The target is S-adenosylmethionine decarboxylase from Chitinophagaceae, possibly a single domain of it.

Target sequence: MPPVKYLPGTHIIASLETADIALLTTHEAFQQEINRLIASYDLHNLGAVYHNFSPAGFTAVICLSESHISIHTWPEFGKVNLDIYLSNYKRCNDGTVQAIYEALVTFFKARVLQHHNLNR

Starting nanobody, numbered sequentially from its first residue: DVQLVESGGGSVQAGGSLRLSCAASGRTSIIGTMAWFRQAPGKEREFVVAILKRVGIASYADSVKGRFTISVDNAKDTVYLQMNSLKPEDTAVYYCAARGPGRRGDDEYDYWGLGTQVTVSS

A model of the two together, with the target as the first chain:
């Protein structure tokens, strides 16, 4: 019998801190890493917006068929604000959300300032 | 409020160098970004360089990259623009600009100096 009820997905909201300020200045390195992760977890990118701020910092929103990823960097404070939300409609993505989160913490060489798991 | 005063403009031959200064005074603690713009006669004002005051990270327009260097002296609330290998097309009034630490978009700057003339003769 097919599932007919809504199953909550995992939404990770996090604030990170890094001493490697160069990773926060433009989106190109992050864009390359997130595209690799999207492909490796068989996620489908429906479209994305990336913007580099002057003189430094970037923001991005990545629209996925199974929800979204967003990021905003603050090089002047060494900080990253990050959102990862994947739905659980046809498959369980809870492990994928966690794996992508951990990969991004590693990519930014970051320590975690705040971390919240929400089910929605 | 914040006041910005530019100095160091003048006339030089092509290939020469100038160093501009922009001294900030008043409520300088609210300054997040400082920048230089320039405007040649009959042209639109154009971006030259911006710097994040707190961390010293800068971004340059392509036309000046490799020739101009911005720096900050936070003790004096002053930014400098070292202009090397000057070309006649660098001739313009150079304006210092500043904005607070709020949104880091490409929005207009909140505070502007009156400008300093740079003239590069061939």
């Amino acid at each position: 019998m097919p599932p007919v009820k809504y199953l909550p997905g995992t939404h990770i909201i996090a604030s990170l801190e890094t001493a490697d300020i160069a990773l926060l200045t433009t989106h190109e390195a992050f864009q390359q890493e997130i595209n690799r992760l999207i492909a490796s977890y068989d996620l489908h990118n429906l479209g994305a917006v990336y913007h580099n701020f002057s003189p430094a910092g970037f923001t991005a929103v990545i629209c996925l068929s199974e929800s979204h990823i967003s990021i905003h960097t603050w090089p002047e404070f060494g900080k990253v604000n990050l959102d990862i939300y994947l739905s659980n409609y046809k498959r369980c993505n809870d492990g994928t959300v966690q794996a992508i989160y951990e990969a991004l913490v590693t990519f930014f060489k970051a320590r975690v300032l705040q971390h919240h798991n929400l089910n929605r | 409020d914040v006041q910005l005063v530019e100095s160091g403009g003048g006339s030089v031959q092509a290939g020469g160098s100038l160093r501009l200064s922009c001294a900030a005074s008043g409520r300088t603690s609210i300054i997040g970004t400082m920048a230089w713009f320039r405007q040649a006669p009959g042209k639109e004002r154009e971006f030259v360089v911006a710097i994040l005051k707190r961390v010293g990270i800068a971004s340059y327009a392509d036309s000046v990259k490799g020739r101009f260097t911005i720096s900050v002296d936070n003790a004096k609330d002053t930014v400098y623009l070292q202009m090397n290998s000057l070309k006649p097309e660098d001739t313009a009034v150079y304006y210092c600009a500043a904005r607070g630490p709020g949104r880091r978009g490409d929005d207009e700057y909140d505070y502007w100096g009156l400008g300093t003339q740079v003239t590069v003769s061939s």

Every structure and binding outcome here is a computer prediction, estimated from modelled interfaces; none has been measured.

## A50->F, V55->I, S59->Y

Where does the candidate with A50->F, V55->I and S59->Y stand relative to the incumbent, the starting nanobody, in binding the target? All three residues sit in CDR2. A50 and S59 pack on the target's P55, and V55 packs on its E76.

It is predicted to stand far behind, and the incumbent stays. The model does not place the new side chains confidently, so their contacts can't be read. All three are larger than the originals, and perhaps there is no room for them, but the trio can't be separated.

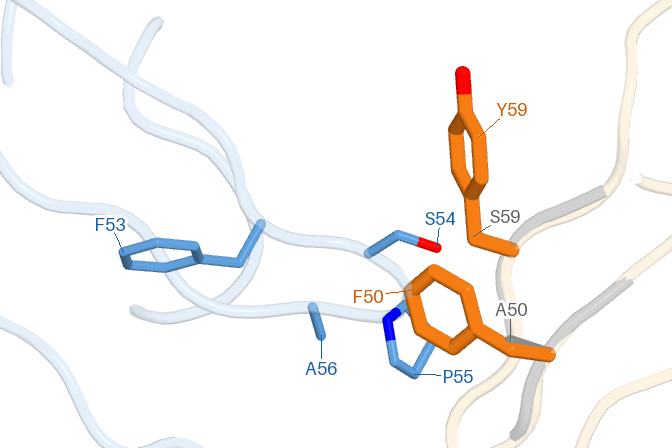
The mutations A50->F and S59->Y near the target's F53, S54, P55 and A56, with old side chains gray, new ones orange and target residues blue. In every panel, a dashed line is a polar contact in that particular model; only those that persist from model to model count as bonds in the text.

## I51->L, L52->S, D106->I

Is a candidate with I51->L, L52->S and D106->I something you'd regret ordering, binding-wise? In CDR2, I51 only grazes the target's P55, while L52 packs on P55, P75 and E76. In CDR3, D106 lightly touches the target's H51 and S54.

Probably: binding is predicted to get worse, and the incumbent stays. S52 merely brushes P55, I106 has no lasting contact, and I57 lets go of the target's I21, although V55 picks up P75. Serine is small and polar, so lost greasy contact at 52 may contribute.

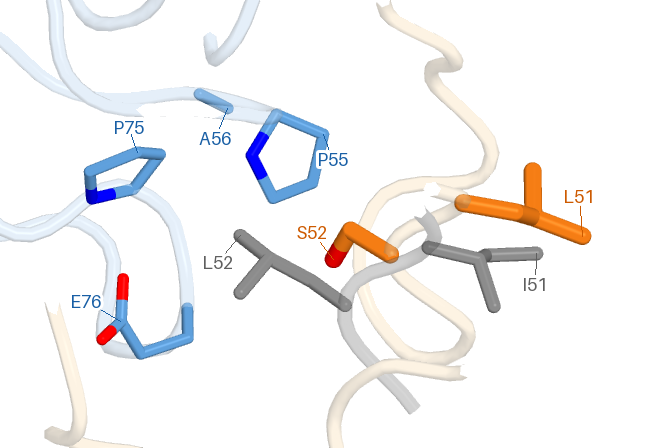
The mutations L52->S and I51->L beside the target's P55, A56, P75 and E76.

## G102->A

Does G102->A raise, lower or preserve binding to the target? G102 sits in CDR3 and makes only slight contact with the target's W74.

It is predicted to preserve it, roughly, so the incumbent stays. A102 touches nothing steadily, yet the neighbors trade places. R103 now packs on the target's F53 and forms a salt bridge with E76, while R104 gives up F53, W74 and its H-bond to the backbone of T73. One arginine's contacts may offset the other's.

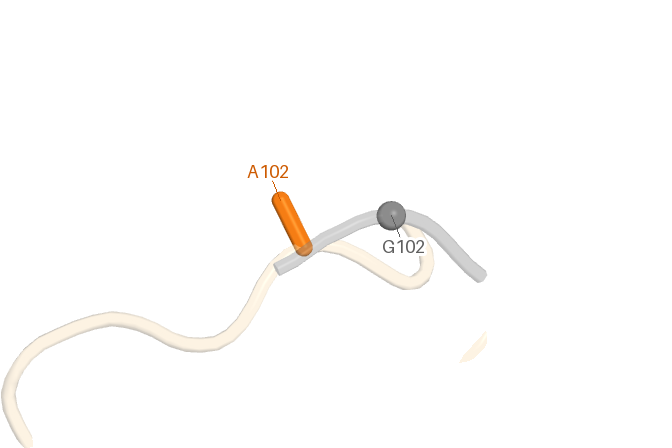
The mutation G102->A in CDR3, with no target residue close enough to be drawn.

## T33->R, I57->V, D106->T

How would T33->R, I57->V and D106->T together change the interaction with the target? T33, in CDR1, packs on the target's P55. I57, in CDR2, packs on I21, and D106, in CDR3, lightly touches H51 and S54.

They are expected to weaken it greatly, and the incumbent stays. No reliable placement emerges for the new residues, so the contacts can't explain the drop. Swapping a small, uncharged threonine for a long, charged arginine beside a proline is one plausible cause, though the other two mutations may share the blame.

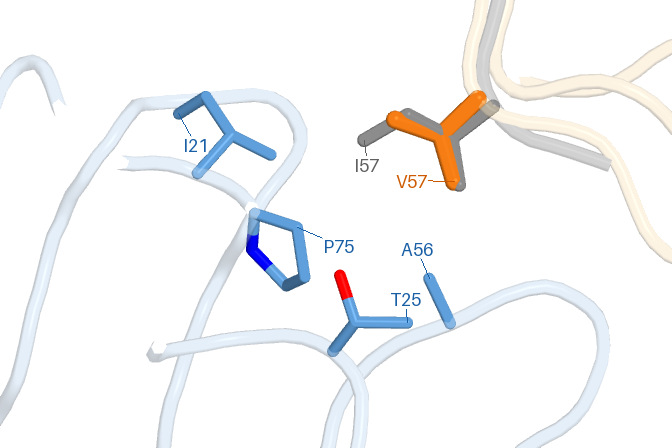
The mutation I57->V near the target's I21, T25, A56 and P75.

## R99->K, P101->L, E108->D

Where does the candidate with R99->K, P101->L and E108->D stand relative to the incumbent? All three are in CDR3. R99 makes an H-bond to the backbone of the target's S54, P101 just grazes W74, and E108 has no steady contact.

It is predicted to stand ahead, so it becomes the new incumbent, carrying K99, L101 and D108. L101 now packs on the target's E76 and F77. K99 only grazes S54, losing the H-bond, and D108 still touches nothing steadily. Greasy leucine against aromatic F77 is a likely help, but these mutations arrive together and none can claim the gain alone.

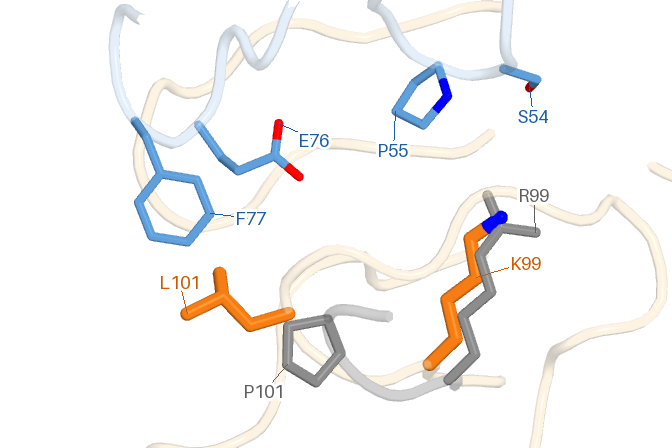
The mutations P101->L and R99->K near the target's S54, P55, E76 and F77.

## I51->F, R54->K, I57->L

Is adding I51->F, R54->K and I57->L something you'd regret ordering? These are CDR2 residues. In the new incumbent, I51 grazes the target's P55, R54 packs on E76, and I57 packs on I21 and A56.

Very probably: binding is predicted to be far worse, and the incumbent stays. K54 gains an H-bond to the backbone of E76, and D106 gains one to that of S54. But L57 touches I21, T25, P55 and A56 only lightly, F51 still just grazes P55, and L52 leaves P75. The new polar contacts may not repay the lost greasy packing.

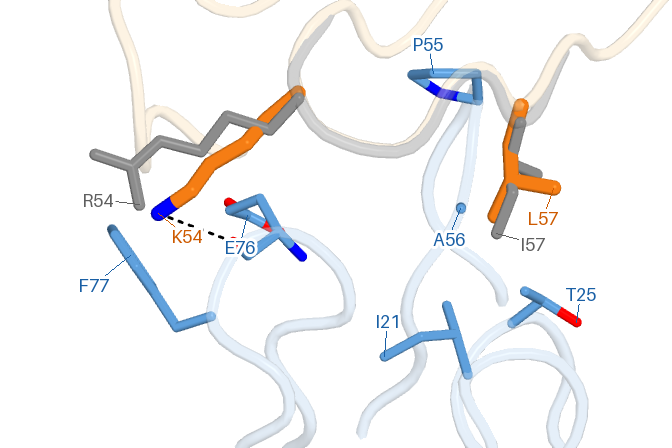
The mutations I57->L and R54->K near the target's I21, T25, P55, A56, E76 and F77.

## G102->R

Does G102->R raise, lower or preserve binding? G102, in CDR3, lightly touches the target's W74 and E76.

It is predicted to lower it, and the incumbent stays. R102 merely grazes W74, and its neighbor L101 no longer packs on E76. This mutation stands alone, so the loss belongs to it. A large, charged side chain in place of none may well disturb the leucine next door.

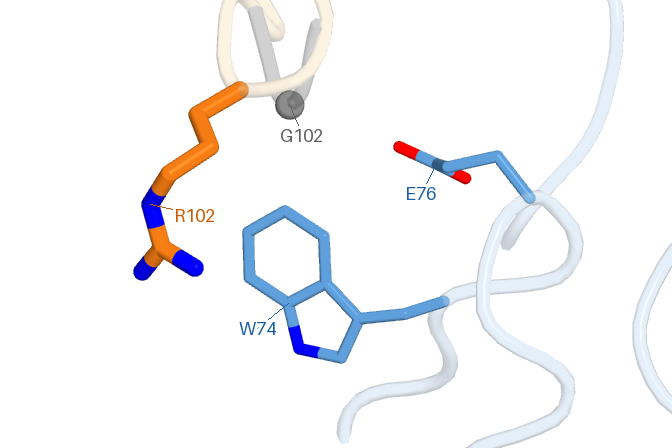
The mutation G102->R near the target's W74 and E76.

## L101->V, G102->A, R104->V

How would L101->V, G102->A and R104->V change the interaction? All lie in CDR3. L101 packs on the target's E76 and F77, and G102 lightly touches W74 and E76. R104 does most: it packs on F53 and W74, makes an H-bond to the backbone of T73 and forms a salt bridge with E76.

They are expected to weaken it greatly, and the incumbent stays. V101 keeps F77 alone, A102 has no steady contact, and V104 packs only on E76. Valine can offer neither charge nor a side-chain H-bond, so the change at 104 probably costs something, though the three remain entangled.

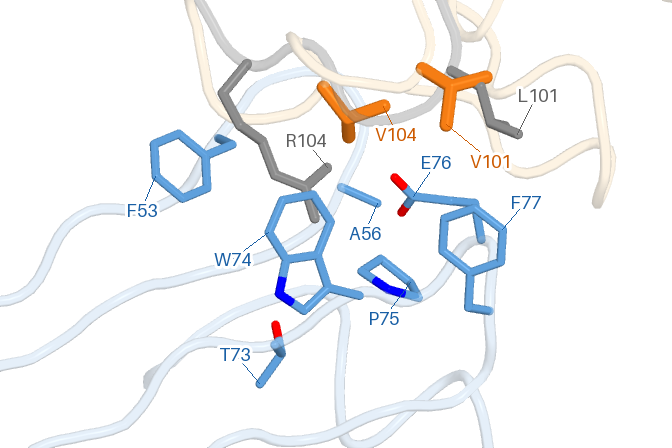
The mutations R104->V and L101->V near the target's F53, A56, T73, W74, P75, E76 and F77.

## A50->L, R54->I, I57->M

Where does the candidate with A50->L, R54->I and I57->M stand relative to the incumbent? In CDR2, A50 packs on the target's P55, R54 on E76, and I57 on I21 and A56.

It is predicted to stand far behind, and the incumbent stays. Again the model gives no trustworthy position for the new side chains. R54->I does remove a positive charge near acidic E76, which could hurt, but nothing here shows which mutation matters most.

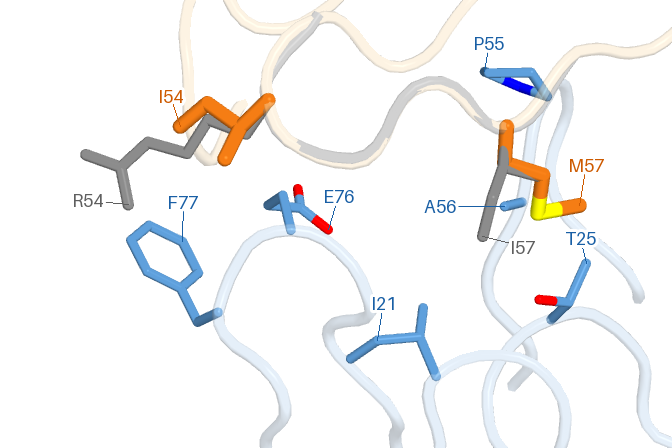
The mutations I57->M and R54->I near the target's I21, T25, P55, A56, E76 and F77.

## A58->P

Is A58->P something you'd regret ordering? A58, in CDR2, only skims the target's P55.

Not really: binding is predicted to be about the same, and the incumbent stays. P58 skims P55 just as lightly. With so little contact before or after, this position probably contributes little directly.

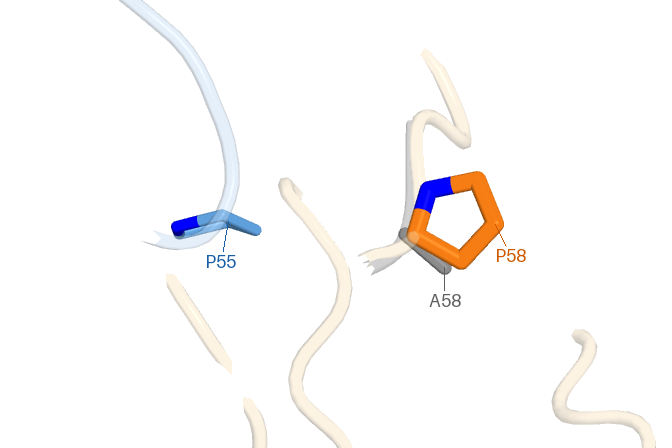
The mutation A58->P beside the target's P55.

## R104->H

Does R104->H raise, lower or preserve binding? R104, in CDR3, packs on the target's F53 and W74, makes an H-bond to the backbone of T73 and forms a salt bridge with E76.

It is predicted to raise it, so H104 joins the incumbent. H104 packs on F53, W74 and E76 and makes an H-bond to E76, giving up the salt bridge and the T73 bond. Elsewhere, K99 now makes an H-bond to the backbone of S54. Histidine's aromatic ring probably suits a site lined by F53 and W74.

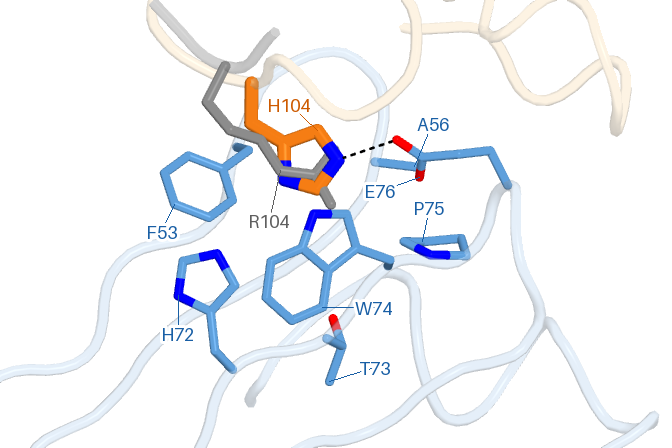
The mutation R104->H near the target's F53, A56, H72, T73, W74, P75 and E76.

## A50->L

How would A50->L, on its own, change the interaction? A50, in CDR2, packs on the target's P55.

It is expected to weaken it greatly, and the incumbent stays. L50 still packs on P55, L52 gains P55, and G105 gains a backbone-to-backbone H-bond with S54. Against that, T33 leaves P55, L52 leaves P75 and R54 leaves E76. The bulkier side chain probably crowds its neighbors out of place.

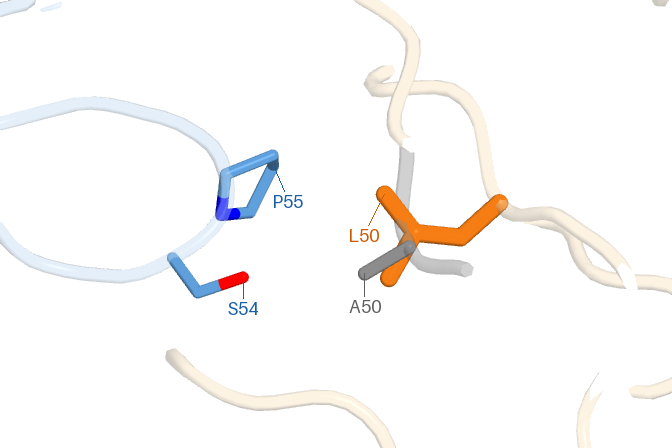
The mutation A50->L near the target's S54 and P55.

## V55->A, G102->R, R103->K

Where does the candidate with V55->A, G102->R and R103->K stand relative to the incumbent? V55, in CDR2, packs on the target's I21. In CDR3, G102 makes backbone H-bonds to W74 and E76, and R103 grazes E76.

It is predicted to stand far behind, and the incumbent stays. A55 only grazes I21, R102 loses the backbone H-bonds and lightly touches W74 and F77, and K103 has no steady contact. L52 gains P55 and A56 but leaves E76, as does R54, and I57 leaves A56. G102->R also lowers predicted binding alone, so it probably contributes here.

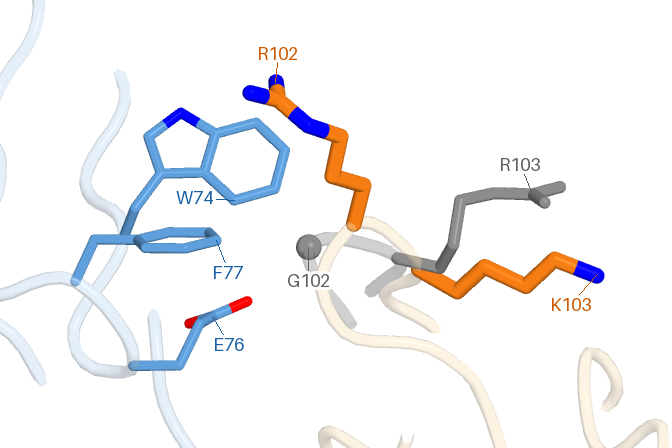
The mutations G102->R and R103->K near the target's W74, E76 and F77.

## A50->V

Is A50->V something you'd regret ordering? A50 is the CDR2 alanine packed on the target's P55.

Probably: binding is predicted to get worse, and the incumbent stays. V50 packs on both S54 and P55, yet T33 leaves P55 and K99 loses its H-bond to the backbone of S54. Even this modest increase in size seems to disturb the surroundings.

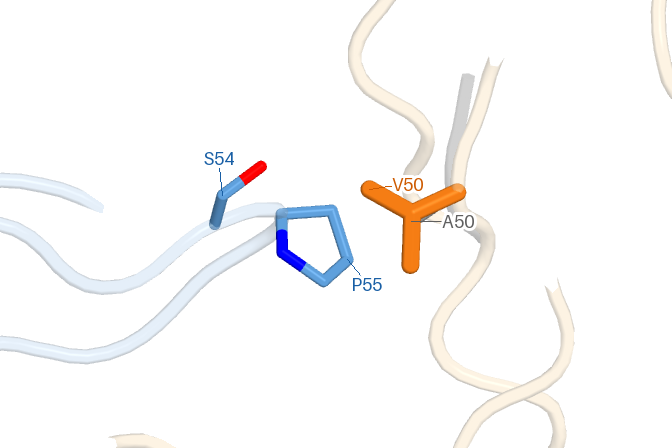
The mutation A50->V near the target's S54 and P55.

## A50->R, R103->H, H104->T

Do A50->R, R103->H and H104->T raise, lower or preserve binding? A50 packs on the target's P55. In CDR3, R103 grazes E76, while H104 packs on F53, W74 and E76 and makes an H-bond to E76.

They are predicted to lower it greatly, and the incumbent stays. R50 packs on S54 and P55 with an H-bond to S54, and H103 packs on F53 and W74, but T104 has no steady contact. R54 and V55 gain contacts with E76, while T33 leaves P55, L52 leaves P75 and K99 loses its S54 bond. A bulky residue at 50 and a non-aromatic one at 104 may both hurt.

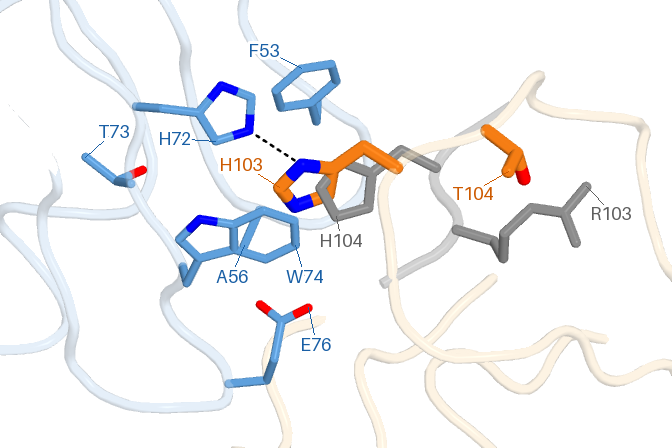
The mutations H104->T and R103->H near the target's F53, A56, H72, T73, W74 and E76.

## S59->P, L101->F, H104->Q

How would S59->P, L101->F and H104->Q change the interaction? S59, in CDR2, packs on the target's P55. In CDR3, L101 packs on E76 and F77, and H104 on F53, W74 and E76, with an H-bond to E76.

They are expected to weaken it greatly, and the incumbent stays. P59 keeps P55, but F101 keeps only E76. Q104 still packs on F53 and W74 and makes H-bonds to H72 and the backbone of T73, yet loses E76. Among the neighbors, F47, L52 and V55 gain P55, A56 and E76 respectively, while L52 leaves P75, R54 leaves E76 and I57 leaves A56. Glutamine lacks histidine's aromatic ring, one possible cost among three mutations.

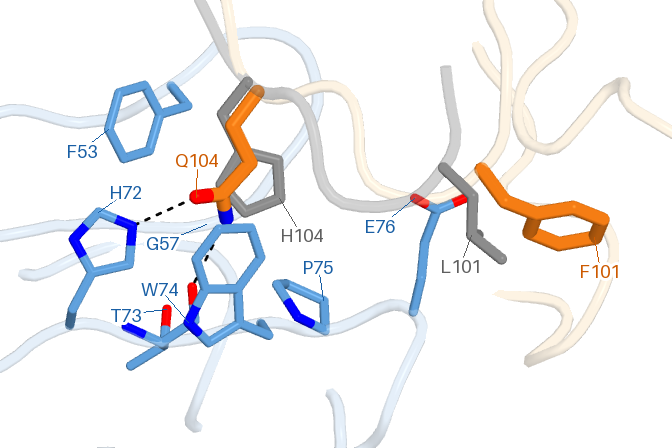
The mutations H104->Q and L101->F near the target's F53, G57, H72, T73, W74, P75 and E76.

## L101->G

Where does the L101->G candidate stand relative to the incumbent? L101, in CDR3, packs on the target's E76 and F77.

It is predicted to stand far behind, and the incumbent stays. G101 touches nothing steadily. L52 gains P55, and R54 and V55 gain contacts with E76, but K99 loses its S54 bond, G102 its backbone H-bond to E76, and H104 its packing there. Removing the greasy side chain probably costs the contact with F77 and unsettles the loop.

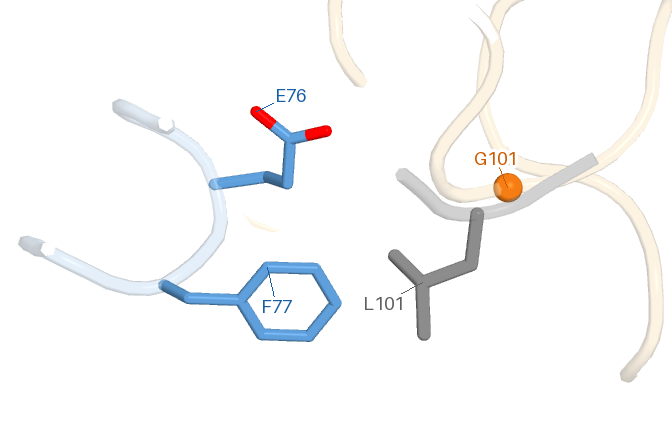
The mutation L101->G near the target's E76 and F77.

## T33->L

Is T33->L something you'd regret ordering? T33, in CDR1, packs on the target's P55.

Very probably: binding is predicted to be far worse, and the incumbent stays. L33 still packs on P55, and G105 gains a backbone-to-backbone H-bond with S54. But K99 loses its S54 bond, and H104 loses both its packing on W74 and its H-bond to E76. The larger side chain may shift the binder enough to spoil CDR3's contacts.

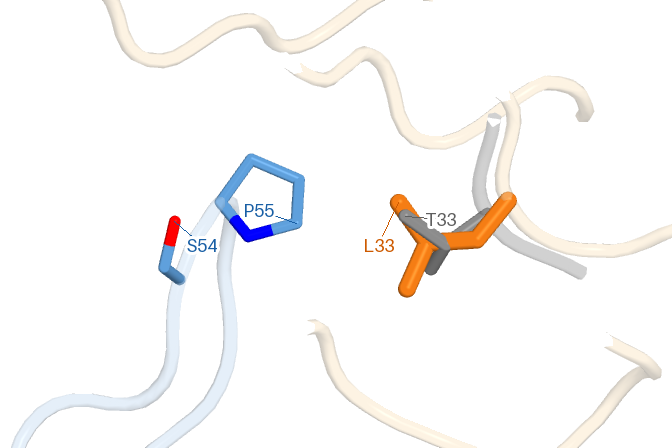
The mutation T33->L near the target's S54 and P55.

## What this target wants from a binder

The best design is the incumbent carrying R99->K, P101->L, R104->H and E108->D. It is predicted to bind far better than the starting nanobody, though its modelled interface is only moderately confident.

Final nanobody: DVQLVESGGGSVQAGGSLRLSCAASGRTSIIGTMAWFRQAPGKEREFVVAILKRVGIASYADSVKGRFTISVDNAKDTVYLQMNSLKPEDTAVYYCAAKGLGRHGDDDYDYWGLGTQVTVSS

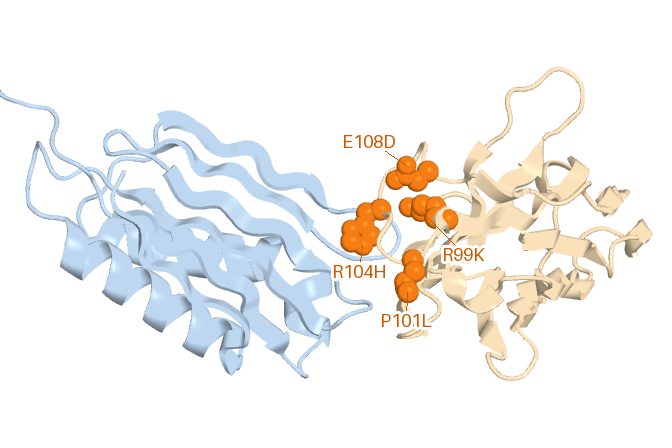
The whole final complex, with the target pale blue, the binder pale orange and the side chains that differ from the start shown as orange spheres.

Around the target's P55, the predictions favor small binder residues. Alanine at 50 beats valine and leucine in single swaps, and candidates with phenylalanine or arginine there also fall far behind. Threonine at 33 beats leucine alone, and arginine fares badly in company. Keeping contact with P55 is not enough if the neighbors lose theirs.

Against E76 and F77, the predictions favor leucine at 101: glycine alone is far worse, and valine and phenylalanine appear only in losing combinations. Near F53, W74 and E76, they favor histidine at 104, which combines an aromatic ring with H-bonding. It beats arginine directly, while valine, threonine and glutamine lose only alongside other mutations. Between these two, glycine at 102 is the safer choice: arginine lowers predicted binding, whereas alanine alone is neutral in the starting design.

The rest is less certain. Greasy residues at 52 and 57, arginine at 54 and valine at 55 look worth keeping, but their replacements are never tested alone. Lysine at 99 comes in with other changes, so its own effect is unknown. Position 58 tolerates proline. Overall, the predictions favor a compact CDR1 and CDR2 surface over P55, with leucine and histidine from CDR3 reaching the aromatic and acidic patch, and they warn against adding bulk where the fit is already close.